Substitutions in a minibinder against a flavodoxin-like protein

The surface covered by the binder lay on a flavodoxin-like domain-containing protein from Pseudomonadota, whose sequence here may represent a single domain. It comprised an alanine-rich helix near the C terminus, the nonpolar tail that follows it, a neighboring loop with several charged residues, and the acidic end of a helix near the N terminus. All structures and outcomes were computed rather than measured, with each variant ranked by a prediction model's score for its interface.

Target sequence: MELLIVYHSRTGGSRQMAEAAFEAAREECDVRLLRAEEAGPEDLLRAQGYLFCAPENLAALSGAMKEFFDLCYYPVLGQIEGRPYAQMVCAGSDGANAARQTARIATGWRLREVQEPLIVCTHAQSPEAILADKTIPEADLESCRELGAALAAGLAMGVF

Starting sequence of the 85-residue minibinder: DKRSKALLQEEARKEYIKAKAELNARTYSSKEDLARVVRETAAEVLEKLRRFSIANGISRGIFERMARIAATFMGMFQHDIAKRM

The two are predicted to dock like this:
């Protein structure tokens, strides 16, 4: 059983979250961590479960993650139905719309959402804060670890 | 150690399957009712895993890591049921 973590990050927030989930999850099953720019349809077909991690930029899912979904959607459509997924979002103050966009795409693939989106808000609102490198609080990284570990363990144990 | 982790994982797997079946077989009057039943079921699962850990000499650290995973699983079962309500 393999978990695929696909992430996009500009300022390090989503990367820290994805890396935390990866390190915890790899103790439970085989896990691959790929940047959205480097992942493709073959990676989705290979794995049995998914964790998507991206920032909300300009009130929407980040462009690179959306491009990954655009490139992969039709090539894998009908071939990954019922596979479990979860998502994590790094946002300034909200994140809900990015999460909704990912969920709608995942519903189109007939993926099974196994958890509410994990949204971490950095409270960056000025252009300077939005563009600055982020440091995700340890409590939020621990939540990412718990989600990654549980998703990987569920795949390994066959309880999804 | 690896043997202790594997022992606890297999016991946890059995308990998750039972808990999932029990939670799915019930009818809930509200999302608050569902949340209460899930908390009660989670407490029962965690207590069984705690007793199993003591009986088998499984370290506190290994148990506590499994307990956090178990709590997350119960939340996942709750999420799945809530979507069907």
């Amino acid at each position: 059983m393999e978990l695929l973590i696909v992430y996009h990050s500009r300022t390090g927030g989503s990367r820290q979250m994805a890396e935390a989930a990866f390190e915890a999850a790899r103790e439970e099953c085989d896990v691959r961590l790929l940047r959205a720019e480097e992942a493709g349809p073959e990676d989705l077909l290979r794995a049995q479960g998914y964790l998507f991690c991206a920032p909300e930029n300009l009130a929407a899912l980040s462009g690179a993650m959306k491009e990954f979904f655009d490139l992969c959607y039709y090539p894998v459509l009908g071939q990954i139905e019922g596979r479990p997924y979860a998502q994590m979002v790094c946002a300034g103050s909200d994140g809900a719309n990015a999460a909704r966009q990912t969920a709608r795409i995942a519903t189109g693939w007939r993926l099974r959402e196994v958890q509410e989106p994990l949204i971490v808000c950095t409270h960056a609102q000025s252009p300077e804060a939005i563009l600055a490198d982020k440091t995700i609080p340890e409590a939020d990284l621990e939540s990412c670890r718990e989600l990654g570990a549980a998703l990987a363990a569920g795949l390994a144990m066959g309880v999804f | 150690d690896k043997r202790s982790k594997a022992l606890l994982q297999e016991e946890a797997r059995k308990e998750y399957i039972k808990a999932k079946a029990e939670l799915n077989a019930r009818t809930y009057s509200s999302k608050e009712d569902l949340a209460r039943v899930v908390r009660e079921t989670a407490a029962e699962v965690l207590e069984k895993l705690r007793r199993f850990s003591i009986a088998n000499g499984i370290s506190r650290g290994i148990f506590e890591r499994m307990a956090r995973i178990a709590a997350t699983f119960m939340g996942m079962f709750q999420h799945d049921i809530a979507k069907r309500m």

The starting binder met the target through helices 1 and 3. On helix 3, I69, T72, F73 and M76 lay against largely nonpolar surface, while H79, D80 and K83 faced the target loop running from R112 to E116. Helix 1 reached target E27 and E28 at one end and target M157 and V159 farther along. Each mutant was made from, and compared with, the best design up to that point, called the parent sequence.

The double mutant M76E, D80T, with both substitutions on helix 3, ranked far worse than the starting design. Binder M76 had rested against target V114, Q115, A150 and F160, and binder D80 had formed a salt bridge with target R112. The mutant could not be placed on the target with confidence, so its contacts were unknown. Burying a carboxylate among nonpolar groups is generally costly and may explain the result, although the two substitutions were not separated.

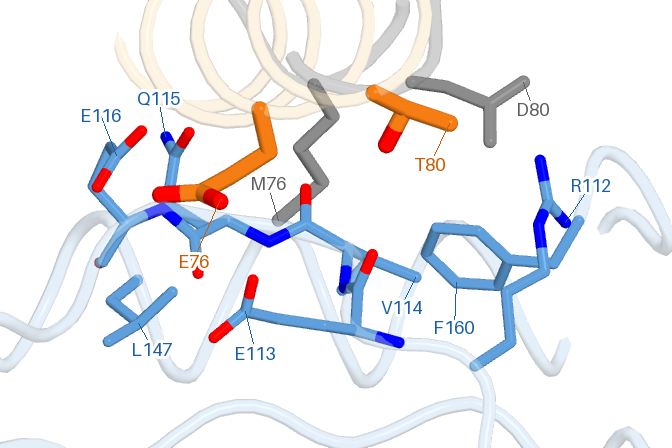
M76E and D80T laid onto the earlier design's pose, with old side chains in gray, new ones in orange, and target R112, V114, Q115 and F160 among the residues in blue. These views use one predicted model apiece and draw its polar contacts as dashes; only those that persist from model to model count as bonds in the text.

G75N, also on helix 3, left the ranking essentially unchanged. The glycine had only grazed target Q115, and the asparagine did no more despite its added amide. The parent sequence was retained.

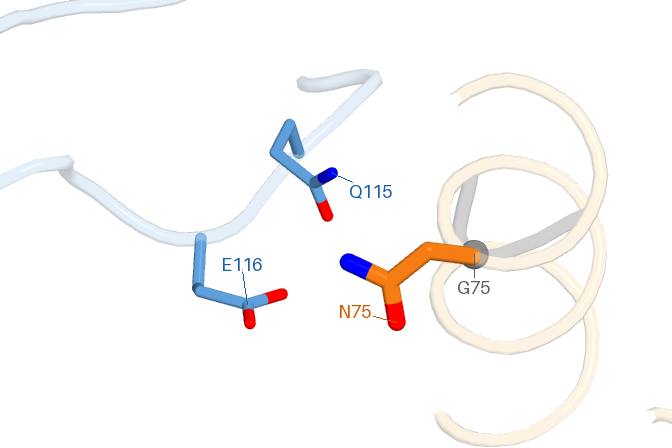
G75N beside target Q115 and E116.

M76Y was strongly disfavored by the calculation. The tyrosine still lay against target V114 and F160 and formed a hydrogen bond with target R112, but it gave up the methionine's packing on Q115 and A150. Elsewhere, binder H79 lost contact with target V114, while binder I69 gained target A150. The polar hydroxyl may have made the large ring hard to seat in this mostly nonpolar pocket.

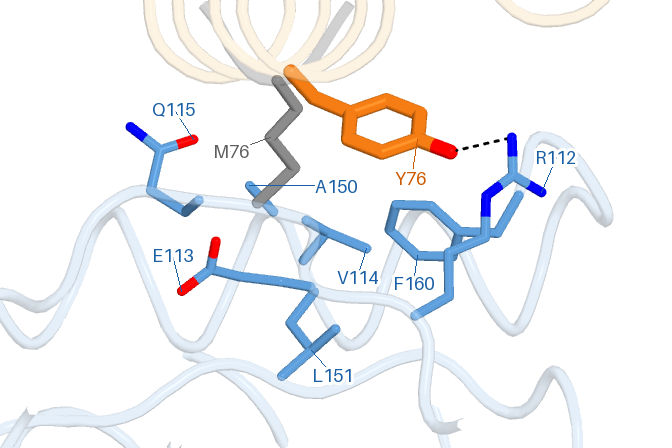
M76Y with target R112, V114, Q115, A150 and F160.

The M76H mutant was far inferior by the score. Histidine packed against target R112 and hydrogen-bonded to it, keeping none of the methionine's packing partners. Binder K20 no longer bonded to the backbone of target V159 or sat near R112, and binder H79 lost its packing on target E113, although binder I69 gained target A153. The polar ring appeared to be a poor filler for the pocket, and its new hydrogen bond did not compensate.

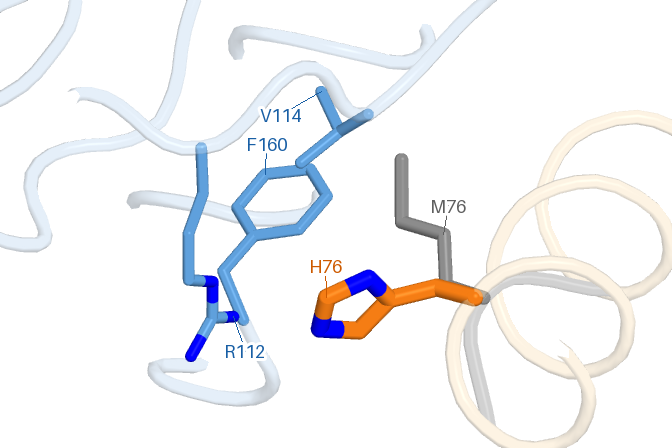
M76H near target R112, V114 and F160, with the old binder laid onto the new pose.

D80S made no appreciable difference to the score. The short serine lost the salt bridge with target R112 and found no stable partner in its place. The aspartate's ion pair therefore seemed to contribute little, as is common where water competes for both charges. The substitution was not kept.

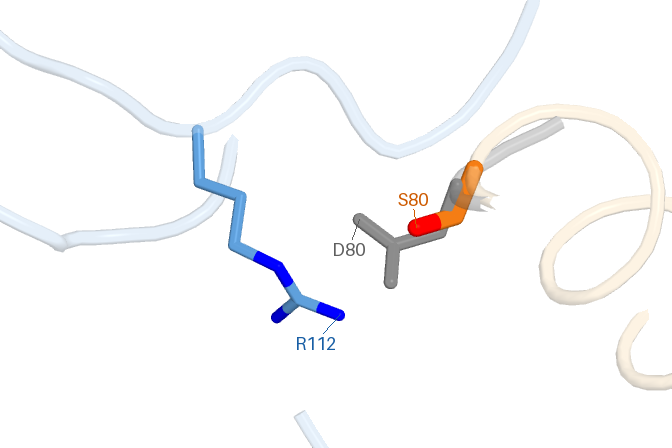
D80S opposite target R112.

Combining K20M on helix 1 with M76T on helix 3 was expected to reduce affinity greatly. Methionine at position 20 removed a positive charge from the vicinity of target R112, but it also lost the lysine's hydrogen bond to the backbone of target V159 and made no lasting contact. Threonine at position 76 reached target V114 and F160 but no longer Q115 or A150, and binder H79 lost its packing on target E116. An underfilled pocket and the missing backbone bond were both plausible causes.

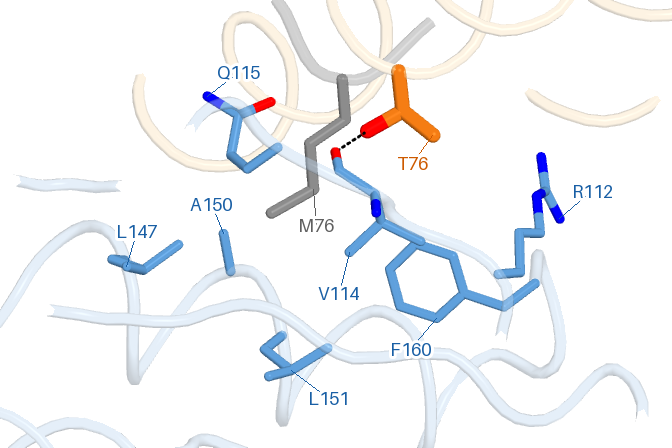
M76T with target V114, Q115, A150 and F160.

The mutant carrying Q9I on helix 1 and D80L on helix 3 ranked level with the parent sequence. Position 9 exchanged a hydrogen bond to target E28 for packing on target M157, and position 80 exchanged its salt bridge for packing on target R112 and V114. Binder I17, K20 and I69 also gained contacts, with target V159, F160 and A150 respectively. These additions brought no net advantage, and neither substitution was carried forward.

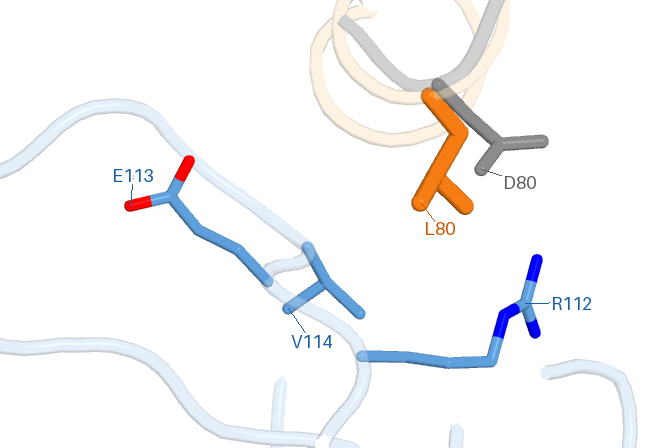
D80L beside target R112, E113 and V114.

F73L, on helix 3, was favored by the calculation and became the parent sequence. The phenylalanine had touched target A153, G154, M157, V159 and F160, whereas the leucine lay against A150 and F160. Although this residue now covered less of the target, others covered more: binder F77 packed on target V159, binder I69 reached target E28, and binder K20 formed a hydrogen bond with the backbone of target F160. The smaller nonpolar side chain may have allowed the surrounding binder surface to settle more closely.

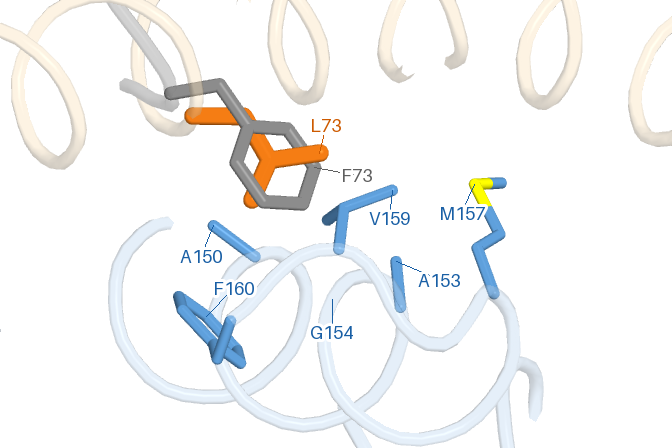
F73L among target A150, A153, G154, M157, V159 and F160.

G75I together with H79S, both on helix 3, ranked worse than the F73L parent sequence. Isoleucine at position 75 merely brushed target Q115, as glycine had. Binder H79 had hydrogen-bonded to target E113 and lain along the loop from E113 to E116, whereas serine made only glancing contact there. Binder K83 gained a bond to the backbone of target E113, and binder K20 lost its bond to target F160. Removal of the histidine ring was the likelier cause, though it was not tested alone.

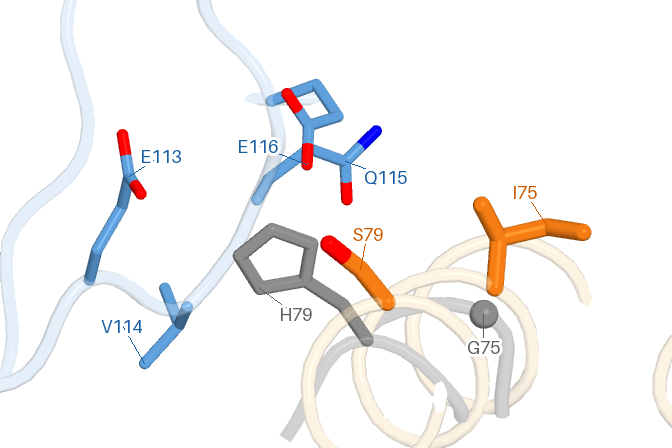
H79S and G75I along target E113, V114, Q115 and E116.

With R65Y on helix 3, the score stayed about the same. In the parent sequence, the arginine formed salt bridges with target E27 and E28 and a hydrogen bond to the backbone of target A24. Tyrosine instead packed against E28 and hydrogen-bonded to it, while binder K5 gained a salt bridge with the same glutamate. One set of polar contacts apparently stood in for another, and arginine was retained.

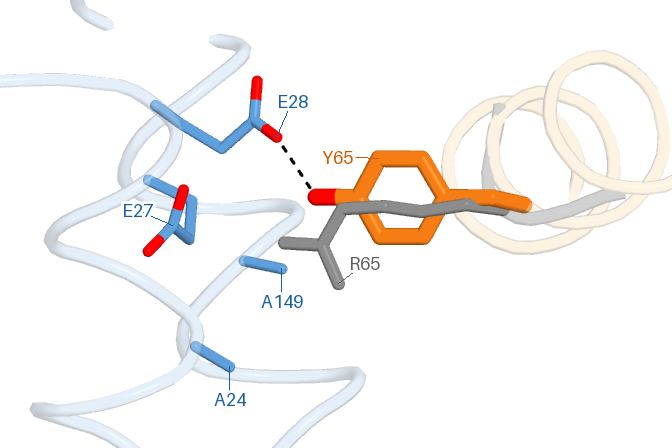
R65Y near target A24, E27, E28 and A149.

The pairing of K5H on helix 1 with R65F was far inferior by the score. In the parent sequence, K5 held target E27 through a salt bridge and a backbone hydrogen bond; histidine offered just a hydrogen bond to target E28. Phenylalanine at position 65, lacking tyrosine's hydroxyl, only skimmed target E28, E142 and A149. Binder R68 gained contacts with target E146, binder I69 traded target E28 for A150, and binder K20 lost its bond to target F160. Removing both positive charges may have left the acidic patch without an adequate partner, but the share of each substitution was unresolved.

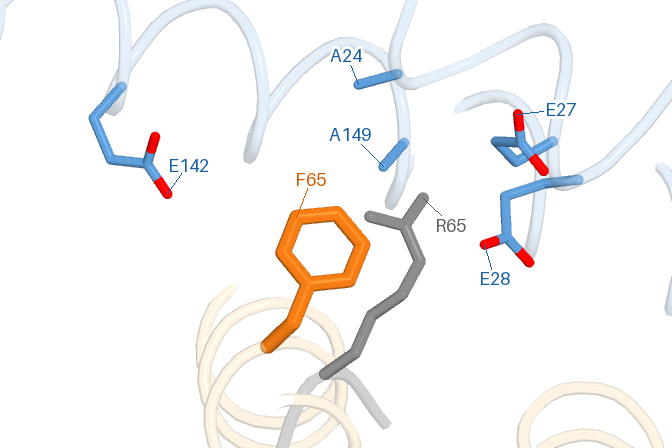
R65F with target A24, E27, E28, E142 and A149.

R13G, on helix 1, was neither favored nor disfavored. The arginine had packed on target M157, which glycine scarcely reached, and the hydrogen bonds from binder K20 and R65 to the backbones of target F160 and A24 also disappeared. The contacts did not explain why these losses were tolerated. The parent sequence stayed as it was.

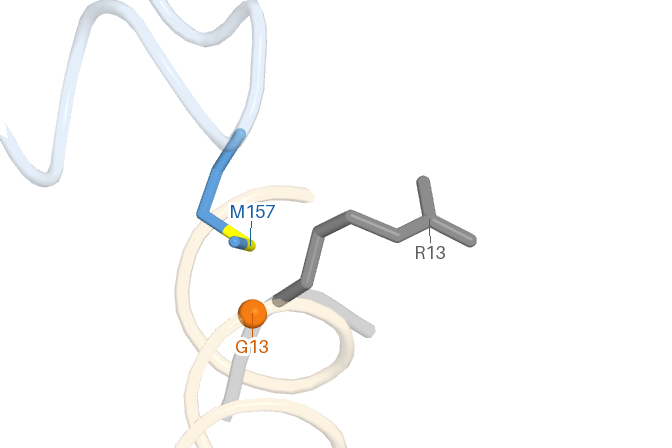
R13G next to target M157.

K83A, near the end of helix 3, was expected to reduce affinity. Alanine could not replace the lysine's salt bridge with target E113 and had no persistent contact of its own. The bond from binder K20 to target F160 and the salt bridge from binder R65 to target E27 were lost as well. The result suggested that a long, positively charged side chain was useful opposite target E113.

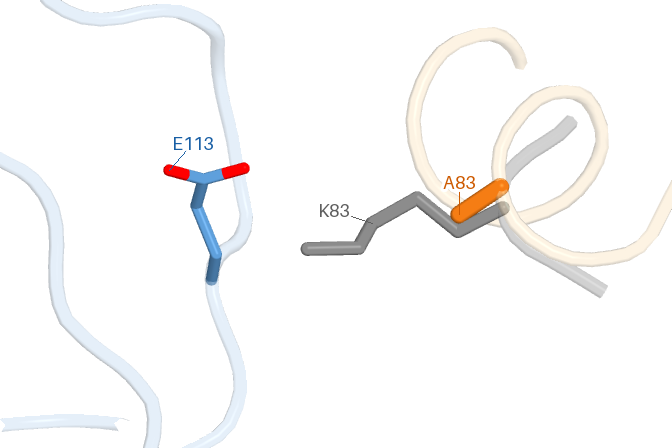
K83A opposite target E113.

The K5A mutant ranked alongside the parent sequence and was not adopted. Alanine gave up the lysine's interactions with target E27, and binder R65 lost its links to target A24 and E27 while keeping its salt bridge with E28. The lysine thus appeared dispensable, at least while arginine remained at position 65.

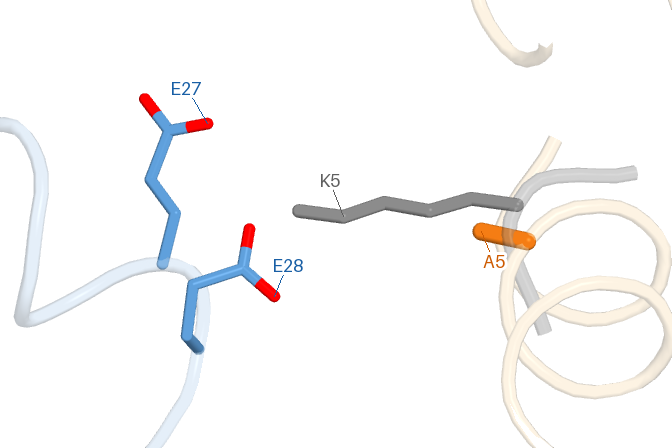
K5A near target E27 and E28.

D80E proved superior by the score and joined F73L in the parent sequence. Glutamate preserved the salt bridge with target R112 and, being one methylene longer, also packed on target V114. Binder K5 gained a salt bridge with target E28, while binder K20 lost its bond to target F160. Serine had been neutral here, and leucine had reached V114 without benefit in a double mutant, so the advantage may have come from combining the charge with greater reach.

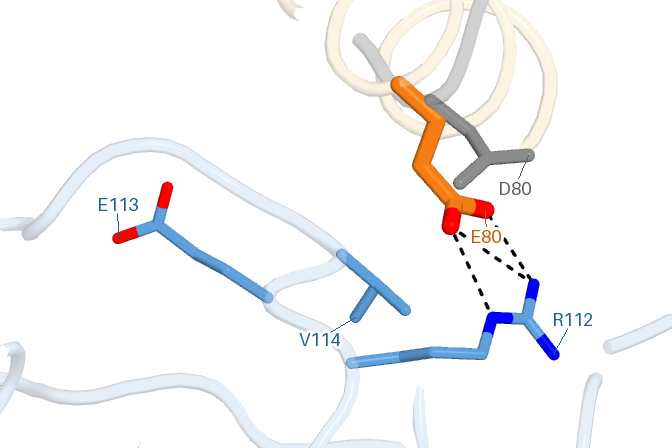
D80E beside target R112, E113 and V114.

M76F combined with E80Q produced no clear change in rank. Phenylalanine kept all the partners that methionine had in this parent sequence, target V114, Q115, A150, L151 and F160, and added L147, although binder L73 lost contact with target F160. Glutamine replaced the glutamate's salt bridge and packing with hydrogen bonds to target R112 and the backbone of target E113. The contrast with tyrosine and histidine suggested that the pocket could accept a ring if it was wholly nonpolar, though the parent sequence differed and the two substitutions could have offset each other. Neither was kept.

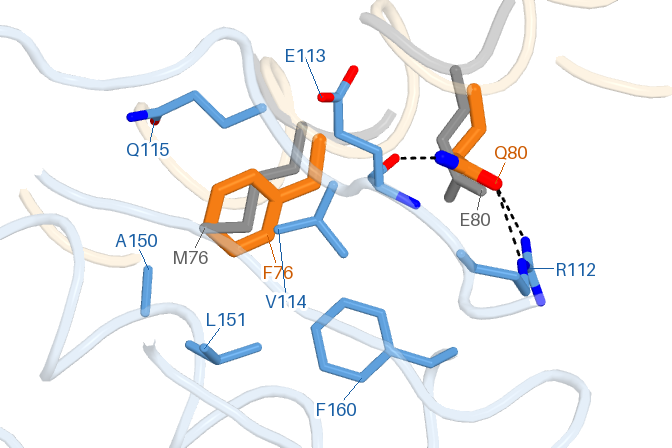
M76F and E80Q with target R112, E113, V114, A150, L151 and F160.

The calculation was indifferent to R13M. Methionine lay against target M157 as arginine had, so removing the charge left the contact intact. Together with the glycine mutant, this suggested that position 13 placed few demands on its side chain, and arginine remained.

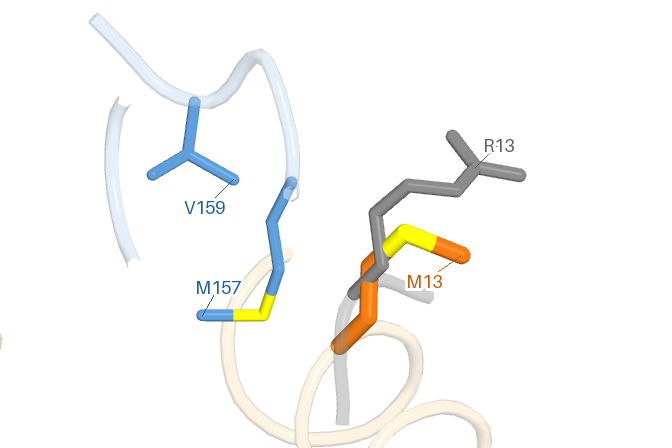
R13M near target M157 and V159.

Y16L and I17L, adjacent substitutions on helix 1, were together expected to enhance affinity and were both kept. The tyrosine had packed on target M157 and V159, with the isoleucine hardly reaching V159. In the mutant, binder L16 covered M157 and binder L17 packed on V159. Binder L73 gained target G154 and V159, and binder K20 recovered its bond to the backbone of target F160, whereas binder M76 lost target A150 and L151 and binder K5 lost its salt bridge with target E28. The leucines may have fitted more closely around the target's tail, but neither could be credited individually.

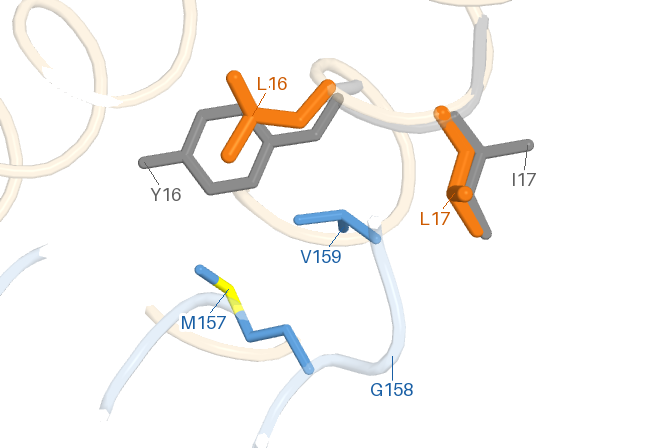
Y16L and I17L around target M157, G158 and V159.

This mutant was the best design overall. It carried Y16L, I17L, F73L and D80E, ranked far better than the starting design, and had a confidently predicted interface.

Final sequence: DKRSKALLQEEARKELLKAKAELNARTYSSKEDLARVVRETAAEVLEKLRRFSIANGISRGIFERMARIAATLMGMFQHEIAKRM

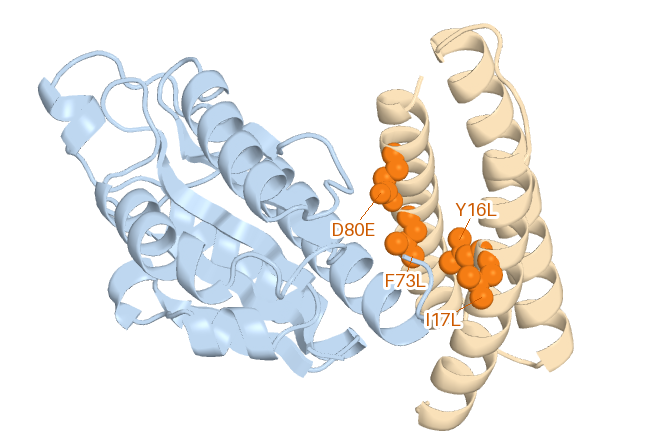
The final complex, with the target in pale blue, the binder in pale orange, and side chains that differ from the start as orange spheres.

Overall, the predictions favored a binder with a nonpolar center laid over the target's last helix and tail. Binder position 76, against target V114 and F160, was best kept large and nonpolar: methionine served, and phenylalanine was tolerated alongside E80Q. Tyrosine and histidine were strongly disfavored there, as were the double mutants containing glutamate or threonine. Leucine was preferred to phenylalanine at binder position 73, and a pair of leucines was preferred at 16 and 17, beside target M157 and V159. Binder I69, T72 and F77 completed this surface but were not varied, and K20 bonded to the backbone of the target's tail.

At the edges, the predictions favored long, complementary charges, with binder E80 opposite target R112 and binder K83 opposite target E113, and probably histidine at 79 along the same loop. Binder positions 5, 13, 65 and 75 each tolerated the single substitutions tried, without gain. The changes to avoid, by these calculations, were a polar side chain at 76, truncation at 83 and probably at 79, and the simultaneous loss of both positive charges facing target E27 and E28.